# Mutations in a minibinder designed against a NinB family protein

The target was a NinB family protein from Methylophaga, possibly a single domain of it.

Target sequence: MNTETFHISTPVTRANCIAFISQIDDPNAIVVIKNKKETRSAAQLRLKWVWMGVLQKERAGFEGRNREGWNRYFKGKYIRPILLDQDEQYHEFFTNADRMLEQAPDDETRKWAINTFLDAIKTEWLNVKNMHEFMTLIDRYCTHQFQISLPVPNDLGWAYGREVKS

Starting binder: MKEDEKDEEEESSEEDDDEKDEKYDEYLDRIKIAIKAFEKSKSGGSEKSKKLRKEMLKALKAFLRIVEGRVE

Computed backbone of the complex, before any changes:
Amino acid sequence: MNTETFHISTPVTRANCIAFISQIDDPNAIVVIKNKKETRSAAQLRLKWVWMGVLQKERAGFEGRNREGWNRYFKGKYIRPILLDQDEQYHEFFTNADRMLEQAPDDETRKWAINTFLDAIKTEWLNVKNMHEFMTLIDRYCTHQFQISLPVPNDLGWAYGREVKS
Amino acid sequence: MKEDEKDEEEESSEEDDDEKDEKYDEYLDRIKIAIKAFEKSKSGGSEKSKKLRKEMLKALKAFLRIVEGRVE
């Protein structure tokens, strides 16, 4: 049972939704219209998790990371410089984290600190521009390292890629 | 004769237990100072900024609890 979802935010998406409905022959089909007020940042976040799910599936025979493991991996690689450019408030947080890491009395404690801080850092902290940058880095990495083209579902295209069109 | 005196070599591999405890106590104090400094720093005025700082503070305190458990 496949459910199709359209976000009617552009003329193209509206037209696609109308065409899809026009093709329905199933007399038991139900069309649900919802007033879903999803922000661009929330839609970007959903898309990121779609990408983490793709990686969990496509890389199951390799690294074997689940979605959360992939999210942690990319946060560890990319998120810090992006957050530091976004707001001075993050500078204070990372300065404290660095101090705790540098002063750790052994490698086990340093590992605990790294894991604790990576788990606490949320990609929701990124604004729309910086989330796009973060996701662009993820997409580029997956293309280069894995030859994986990360998908953009029909209800998420409006939130991704269009912001960079001036 | 031999057994009486030389078991100490294996125990000496643990001779820095007191030094480890002192290192962890010092580390714990430094973490507490860092957390207090973070708490005293001024946050932005928005509710979103205040929620963000609360999450950051939780992360710092969660690590503090890990270190505390180590020195007990």
């Amino acid at each position: 049972m496949n459910t199709e979802t359209f976000h009617i935010s552009t003329p193209v998406t509206r037209a696609n939704c109308i065409a899809f409905i026009s093709q329905i022959d199933d007399p038991n089909a139900i069309v649900v219209i919802k007033n879903k007020k999803e922000t661009r940042s929330a839609a970007q976040l959903r898309l990121k998790w779609v990408w983490m799910g793709v990686l969990q599936k496509e890389r199951a025979g390799f690294e074997g990371r689940n979605r959360e493991g992939w999210n942690r991996y990319f946060k560890g690689k990319y998120i810090r410089p992006i957050l530091l450019d976004q707001d001075e408030q993050y500078h204070e947080f990372f300065t404290n984290a660095d101090r705790m890491l540098e002063q750790a009395p052994d490698d086990e404690t340093r590992k605990w600190a790294i894991n604790t801080f990576l788990d606490a850092i949320k990609t929701e902290w990124l604004n729309v521009k910086n989330m796009h940058e973060f996701m662009t880095l993820i997409d580029r990495y997956c293309t280069h390292q894995f030859q994986i083209s990360l998908p953009v579902p029909n209800d998420l295209g409006w939130a991704y890629g269009r912001e960079v069109k001036s | 004769m031999k057994e009486d005196e030389k078991d100490e070599e294996e125990e000496s591999s643990e001779e820095d237990d007191d030094e480890k405890d002192e290192k962890y106590d010092e580390y714990l104090d430094r973490i507490k100072i860092a957390i207090k400094a973070f708490e005293k720093s001024k946050s932005g005025g928005s509710e979103k900024s205040k929620k963000l700082r609360k999450e950051m503070l939780k992360a710092l305190k969660a690590f503090l609890r890990i270190v505390e458990g180590r020195v007990e």

All structures and effects on binding described here were predicted, not measured, and may be mistaken.

## Leu52Phe/Phe63Tyr

Leu52Phe/Phe63Tyr had a negative predicted effect relative to the starting design. The mutations enlarged two side chains in binder helix 3, but neither design docked convincingly, so contacts could not explain the difference.

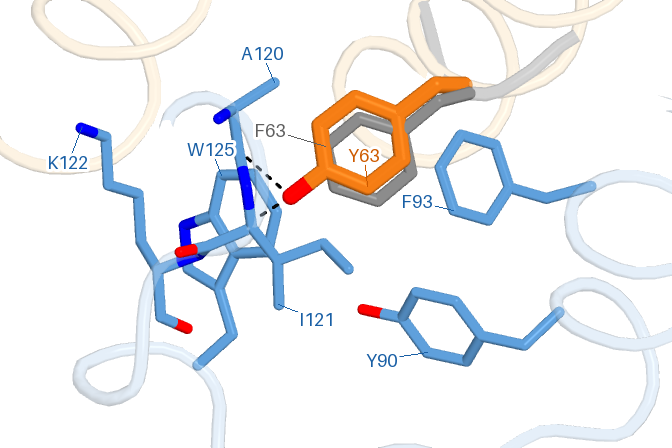
Phe63Tyr near target Tyr90, Phe93 and Trp125 (blue), with the old side chain (gray) overlaid on the pose of the new one (orange). Each close-up shows one of several predicted models, with close polar atoms joined by dashes; only those that persist from model to model count as bonds in the text.

## Lys23Asn/Met56Lys

The Lys23Asn/Met56Lys mutant was expected to bind more weakly than the start. It removed a charge from helix 2 and put one in place of a hydrophobic side chain in helix 3. Its placement remained uncertain.

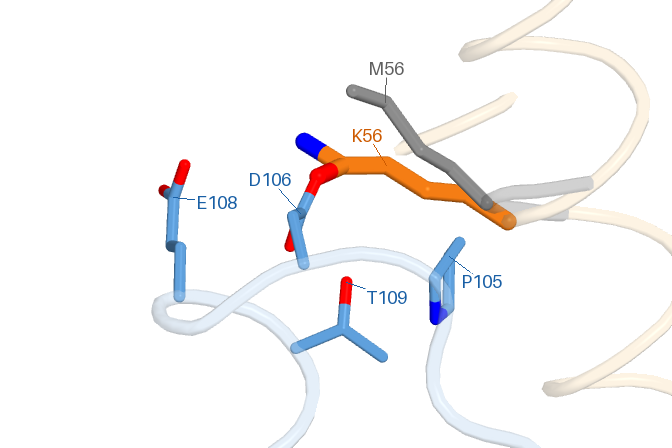
Met56Lys near target Pro105, Asp106 and Glu108, with the old binder overlaid on the new pose.

## Leu60Ile/Arg70Ser

Predicted affinity fell with Leu60Ile/Arg70Ser. Helix 3 gained a β-branched residue and lost a long cationic one, but there was no reliable complex to interpret.

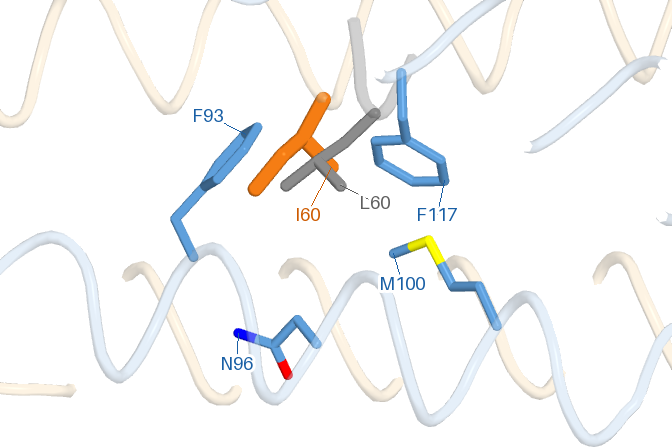
Leu60Ile with target Phe93, Asn96, Met100 and Phe117.

## Tyr24Arg/Ile35Val

By the model, Tyr24Arg/Ile35Val was less likely to bind. Both mutations reduced the hydrophobic character of helix 2. The binding mode stayed unresolved, and the start remained the running best.

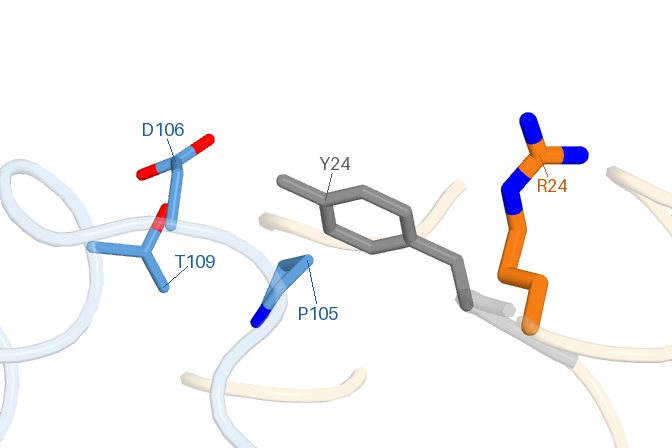
Tyr24Arg with target Pro105, Asp106 and Thr109.

## Ala34Pro/Ile66Phe

Ala34Pro/Ile66Phe had a positive predicted effect and became the running best. The binder now docked in a defined way, with Pro34 in helix 2 against target Asn96 and Arg99, and Phe66 in helix 3 against target Trp112. Aromatic packing plausibly helped, whereas proline usually strains a helix, but the two contributions were not separated.

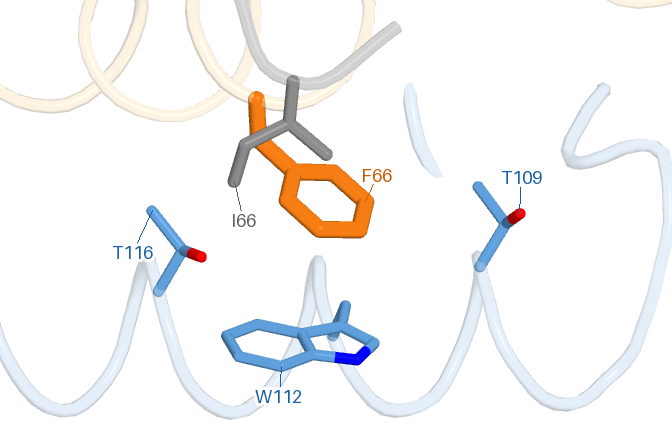
Ile66Phe with target Thr109, Trp112 and Thr116.

## Ser41Arg/Ser49Gly/Ala59Val

Ser41Arg/Ser49Gly/Ala59Val lowered predicted affinity. In a binder loop, Arg41 replaced serine's hydrogen bond to target Glu92 with a salt bridge, while Gly49 in helix 3 lost a hydrogen bond to target Gln89. Val59 reached beyond target Phe93 to Phe117 and Ala120, but binder Leu60 lost target Phe117, and a salt bridge to target Lys122 disappeared. The bulkier valine may have displaced its neighbors.

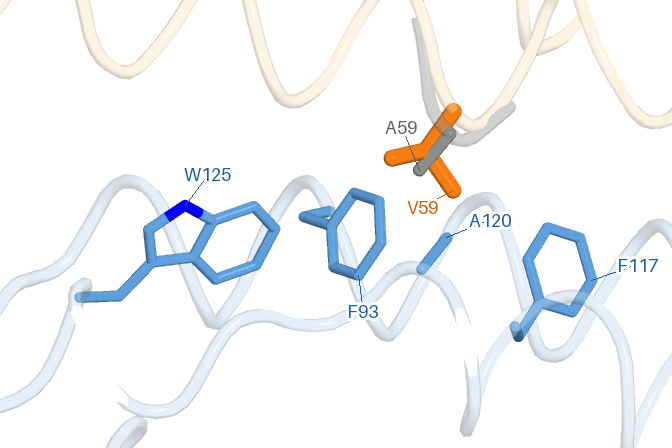
Ala59Val with target Phe93, Phe117 and Ala120.

## Tyr27Ser/Glu55Ile

Tyr27Ser/Glu55Ile was expected to be a weaker binder, and its docking became uncertain. Binder Tyr27 had hydrogen-bonded to the backbone of target Met100 and lain against target Gln103, Ala104, Pro105 and Thr109, a span serine cannot cover. Binder Glu55 had paired with target Lys122 and hydrogen-bonded to target Trp125, which isoleucine's side chain cannot do. Either loss could have mattered.

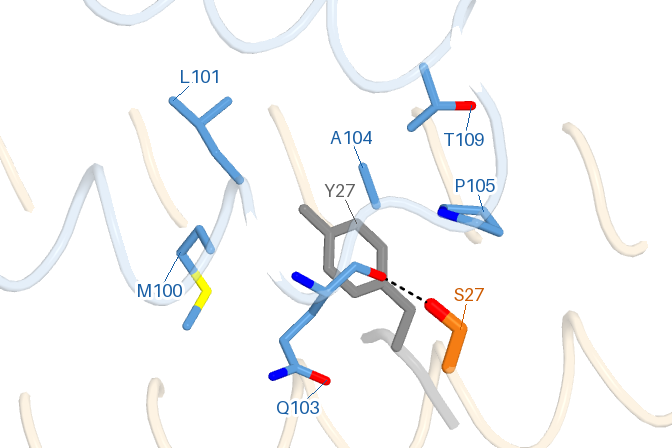
Tyr27Ser with target Met100, Gln103, Ala104 and Pro105.

## Arg53Gly/Ala62Ser

The predicted effect of Arg53Gly/Ala62Ser was negative. Binder Gly53 gave up a salt bridge to target Glu92, while Ser62, like alanine, only grazed target Thr116. Binder Lys42 took over the pairing with Glu92, but Glu55 lost its bridge to target Lys122. Both mutations may also have destabilized helix 3.

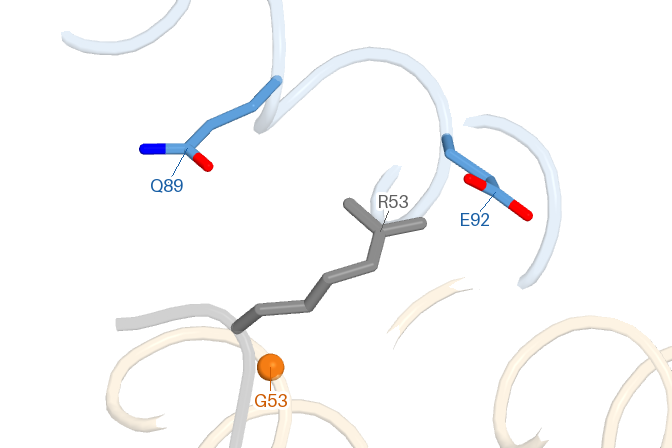
Arg53Gly with target Gln89 and Glu92.

## Ile35Tyr/Phe38Tyr

Ile35Tyr/Phe38Tyr was much less likely to bind, by the model, and had no dependable placement. In helix 2, Ile35 had rested on target Met100, and Phe38 on target Glu92 and Phe93. The added bulk and hydroxyl groups may have suited these close packing sites poorly.

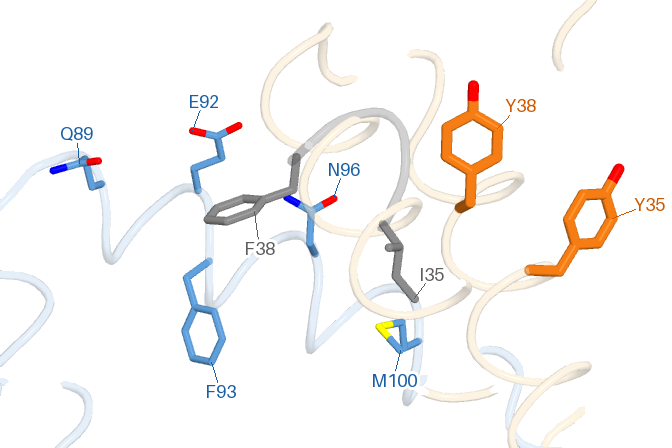
Ile35Tyr/Phe38Tyr overlaid on the earlier pose, with target Glu92, Phe93 and Met100.

## Ala59Arg/Ala62Val

Predicted affinity dropped sharply with Ala59Arg/Ala62Val, and the defined binding mode vanished. Binder Ala59 had sat against target Phe93, with Ala62 at the edge of target Thr116. Together with the earlier Val59 mutant, this suggested little room at position 59, although neither mutation there was tested alone.

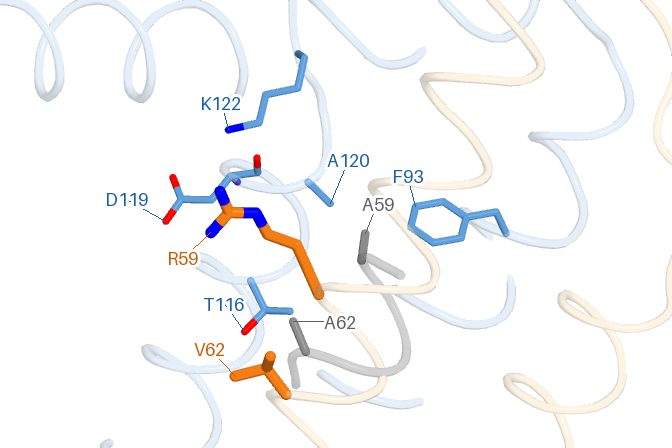
Ala59Arg/Ala62Val with target Phe93, Thr116 and Ala120.

## Phe38Asn/Phe63Leu

The Phe38Asn/Phe63Leu mutant was expected to be a far weaker binder and could not be placed reliably. Besides the ring at position 38, it lost that of Phe63, which had nestled among target Met100, Thr109, Trp112, Ala113 and Phe117. Leucine probably filled this largely hydrophobic site less well, and asparagine offered little nonpolar surface.

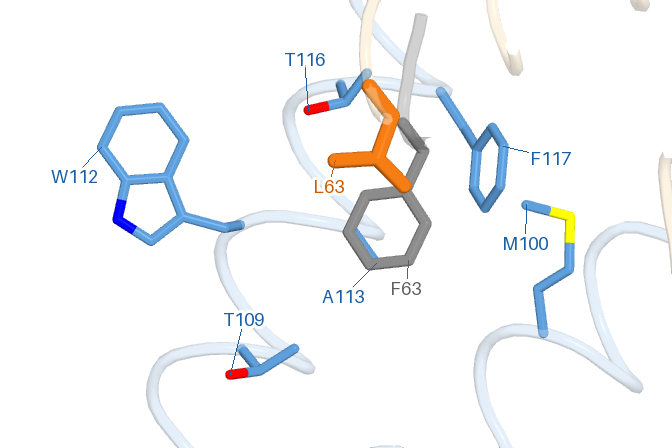
Phe63Leu overlaid on the earlier pose, with target Met100, Trp112, Ala113 and Phe117.

## Phe38Ile/Arg70Tyr

Phe38Ile/Arg70Tyr had a strongly negative predicted effect, again leaving the docking unresolved. Isoleucine kept binder position 38 hydrophobic but lacked the flat ring that had met target Phe93. Near the end of helix 3, neutral tyrosine could not reproduce Arg70's salt bridge to target Glu108.

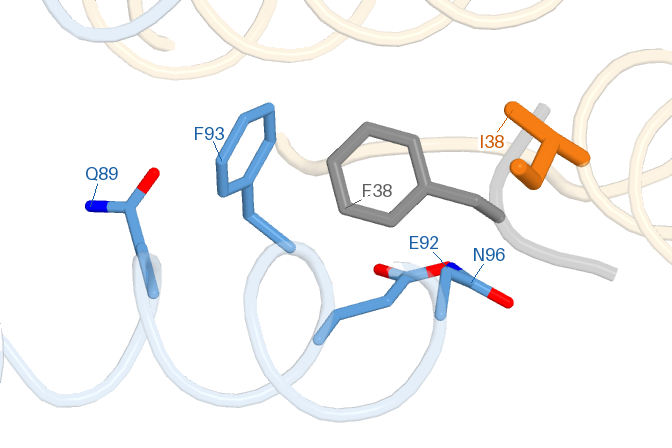
Phe38Ile with target Glu92, Phe93 and Asn96.

## Glu11Leu/Lys51Met

Predicted affinity rose with Glu11Leu/Lys51Met, which became the running best. Neither original residue had made a lasting target contact, nor did Leu11 in its loop. Met51 in helix 3, however, packed against target Trp125, a plausible gain since methionine suits an indole face. The binder shifted, bringing Lys48 to target Trp125 and Leu126 and Pro34 to target Met100. Salt bridges to target Glu92 and Lys122 were lost, suggesting that neither was essential.

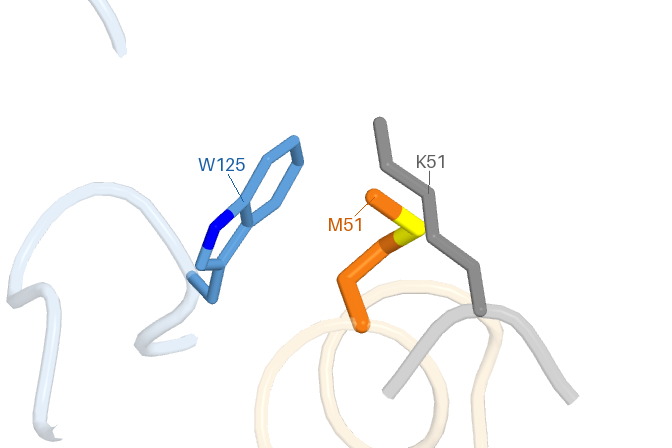
Lys51Met with target Trp125.

## Lys2Leu/Ser49Leu

By the model, Lys2Leu/Ser49Leu was far less likely to bind. Near the binder's N-terminus, Leu2 only brushed the target. Leu49 pressed against target Gln89 and Tyr90, which serine had touched lightly. Meanwhile, binder Pro34 lost target Asn96 and Met100, and Lys48 lost its hydrogen bond to the backbone of target Leu126. The larger residue 49 may have gained local packing at the expense of the overall fit.

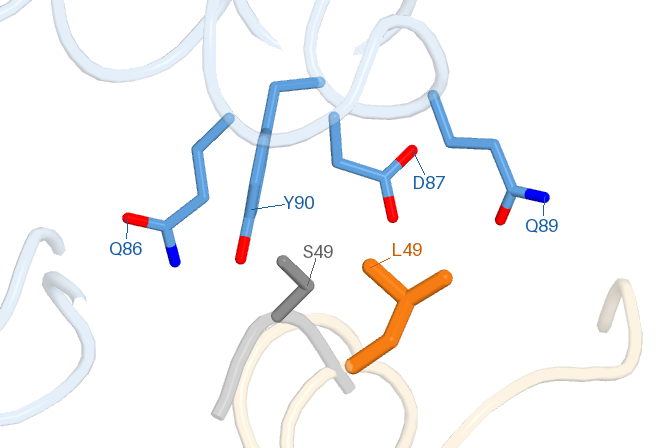
Ser49Leu with target Asp87, Gln89 and Tyr90.

## Met1Lys/Tyr27Phe

Met1Lys/Tyr27Phe was expected to bind more weakly. Binder position 1 made no persistent contact in either form. Phe27 kept the packing against target Gln103, Ala104 and Pro105, but lost the hydrogen bond to the target's Met100 backbone. The missing hydroxyl was therefore the likelier cause.

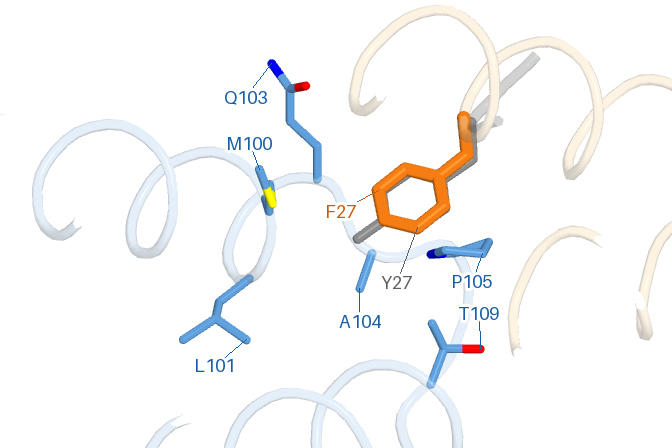
Tyr27Phe with target Met100, Gln103, Ala104 and Pro105.

## Leu11Tyr/Pro34Met/Leu60Met

The predicted effect of Leu11Tyr/Pro34Met/Leu60Met was positive, making it the running best. Binder position 11 still had no stable contact. Met34 packed against target Arg99 and Met100, where proline had met Asn96 and Met100. Met60 kept target Met100 and Phe117 but exchanged Phe93 for Asn96. As the binder shifted, its Phe38 moved from target Glu92 and Phe93 to Asn96, and its Ser46 hydrogen-bonded to target Gln89. Flexible methionines may have fitted better, and removing proline may have steadied helix 2, but no mutation was isolated.

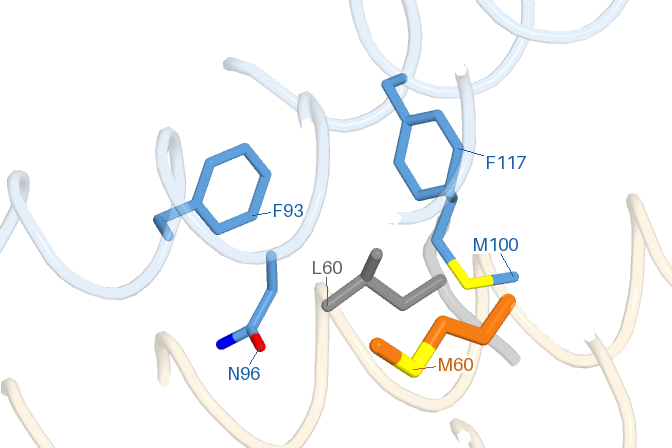
Leu60Met with target Phe93, Asn96, Met100 and Phe117.

## Arg30Lys/Leu52Tyr

Predicted affinity was much lower for Arg30Lys/Leu52Tyr. Binder position 30 stayed peripheral, near target Gln103. Tyr52 retained leucine's contacts with target Gln89, Tyr90 and Trp125 and added a hydrogen bond to the Gln89 backbone. However, binder Ile35, Phe38 and Ser46 lost their respective contacts with target Met100, Asn96 and Gln89. The larger ring may have pushed helix 2 and the adjoining loop away.

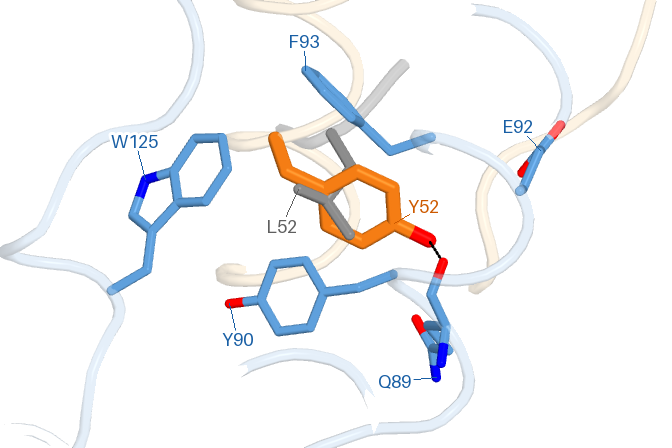
Leu52Tyr with target Gln89, Tyr90 and Trp125.

## The resulting design

The best design overall was the Leu11Tyr/Pro34Met/Leu60Met mutant, which differed from the start by Glu11Tyr/Ala34Met/Lys51Met/Leu60Met/Ile66Phe. It was expected to be a far stronger binder than the start, and its interface was modelled with confidence.

Final binder: MKEDEKDEEEYSSEEDDDEKDEKYDEYLDRIKIMIKAFEKSKSGGSEKSKMLRKEMLKAMKAFLRFVEGRVE

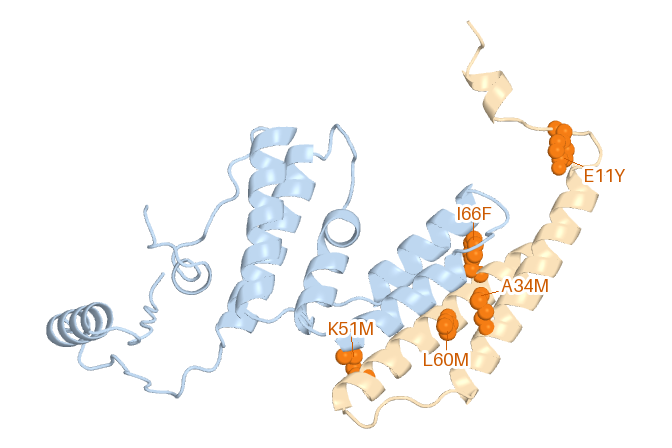
The final complex, with the target pale blue, the binder pale orange and side chains that differ from the start as orange spheres.

## What the predictions favored

The predictions favored two binder helices covering a largely hydrophobic target surface. At its center, binder Ile31, Met34, Ile35 and Met60 surrounded target Met100, Met56 lay against target Phe93 and Phe117, and Phe38 met target Asn96. At one end, binder Phe63 and Phe66 covered target Trp112, while Tyr24 and Tyr27 flanked target Pro105, with Tyr27 supplying both a ring and a hydrogen-bonding hydroxyl. At the other, binder Met51 and Leu52 packed against target Trp125. Cationic binder residues suited the acidic rim, with Lys48 pairing with target Asp87, Arg53 with Glu92, and Arg70 with Asp106 and Glu108.

The predictions disfavored mutants that enlarged binder Ser49, Leu52 or Ala59, replaced Tyr27, Phe38 or Phe63, or put glycine in helix 3. Because mutations were always combined, these preferences remained inferences. Added local contacts often came with lower predicted affinity when packing elsewhere was lost.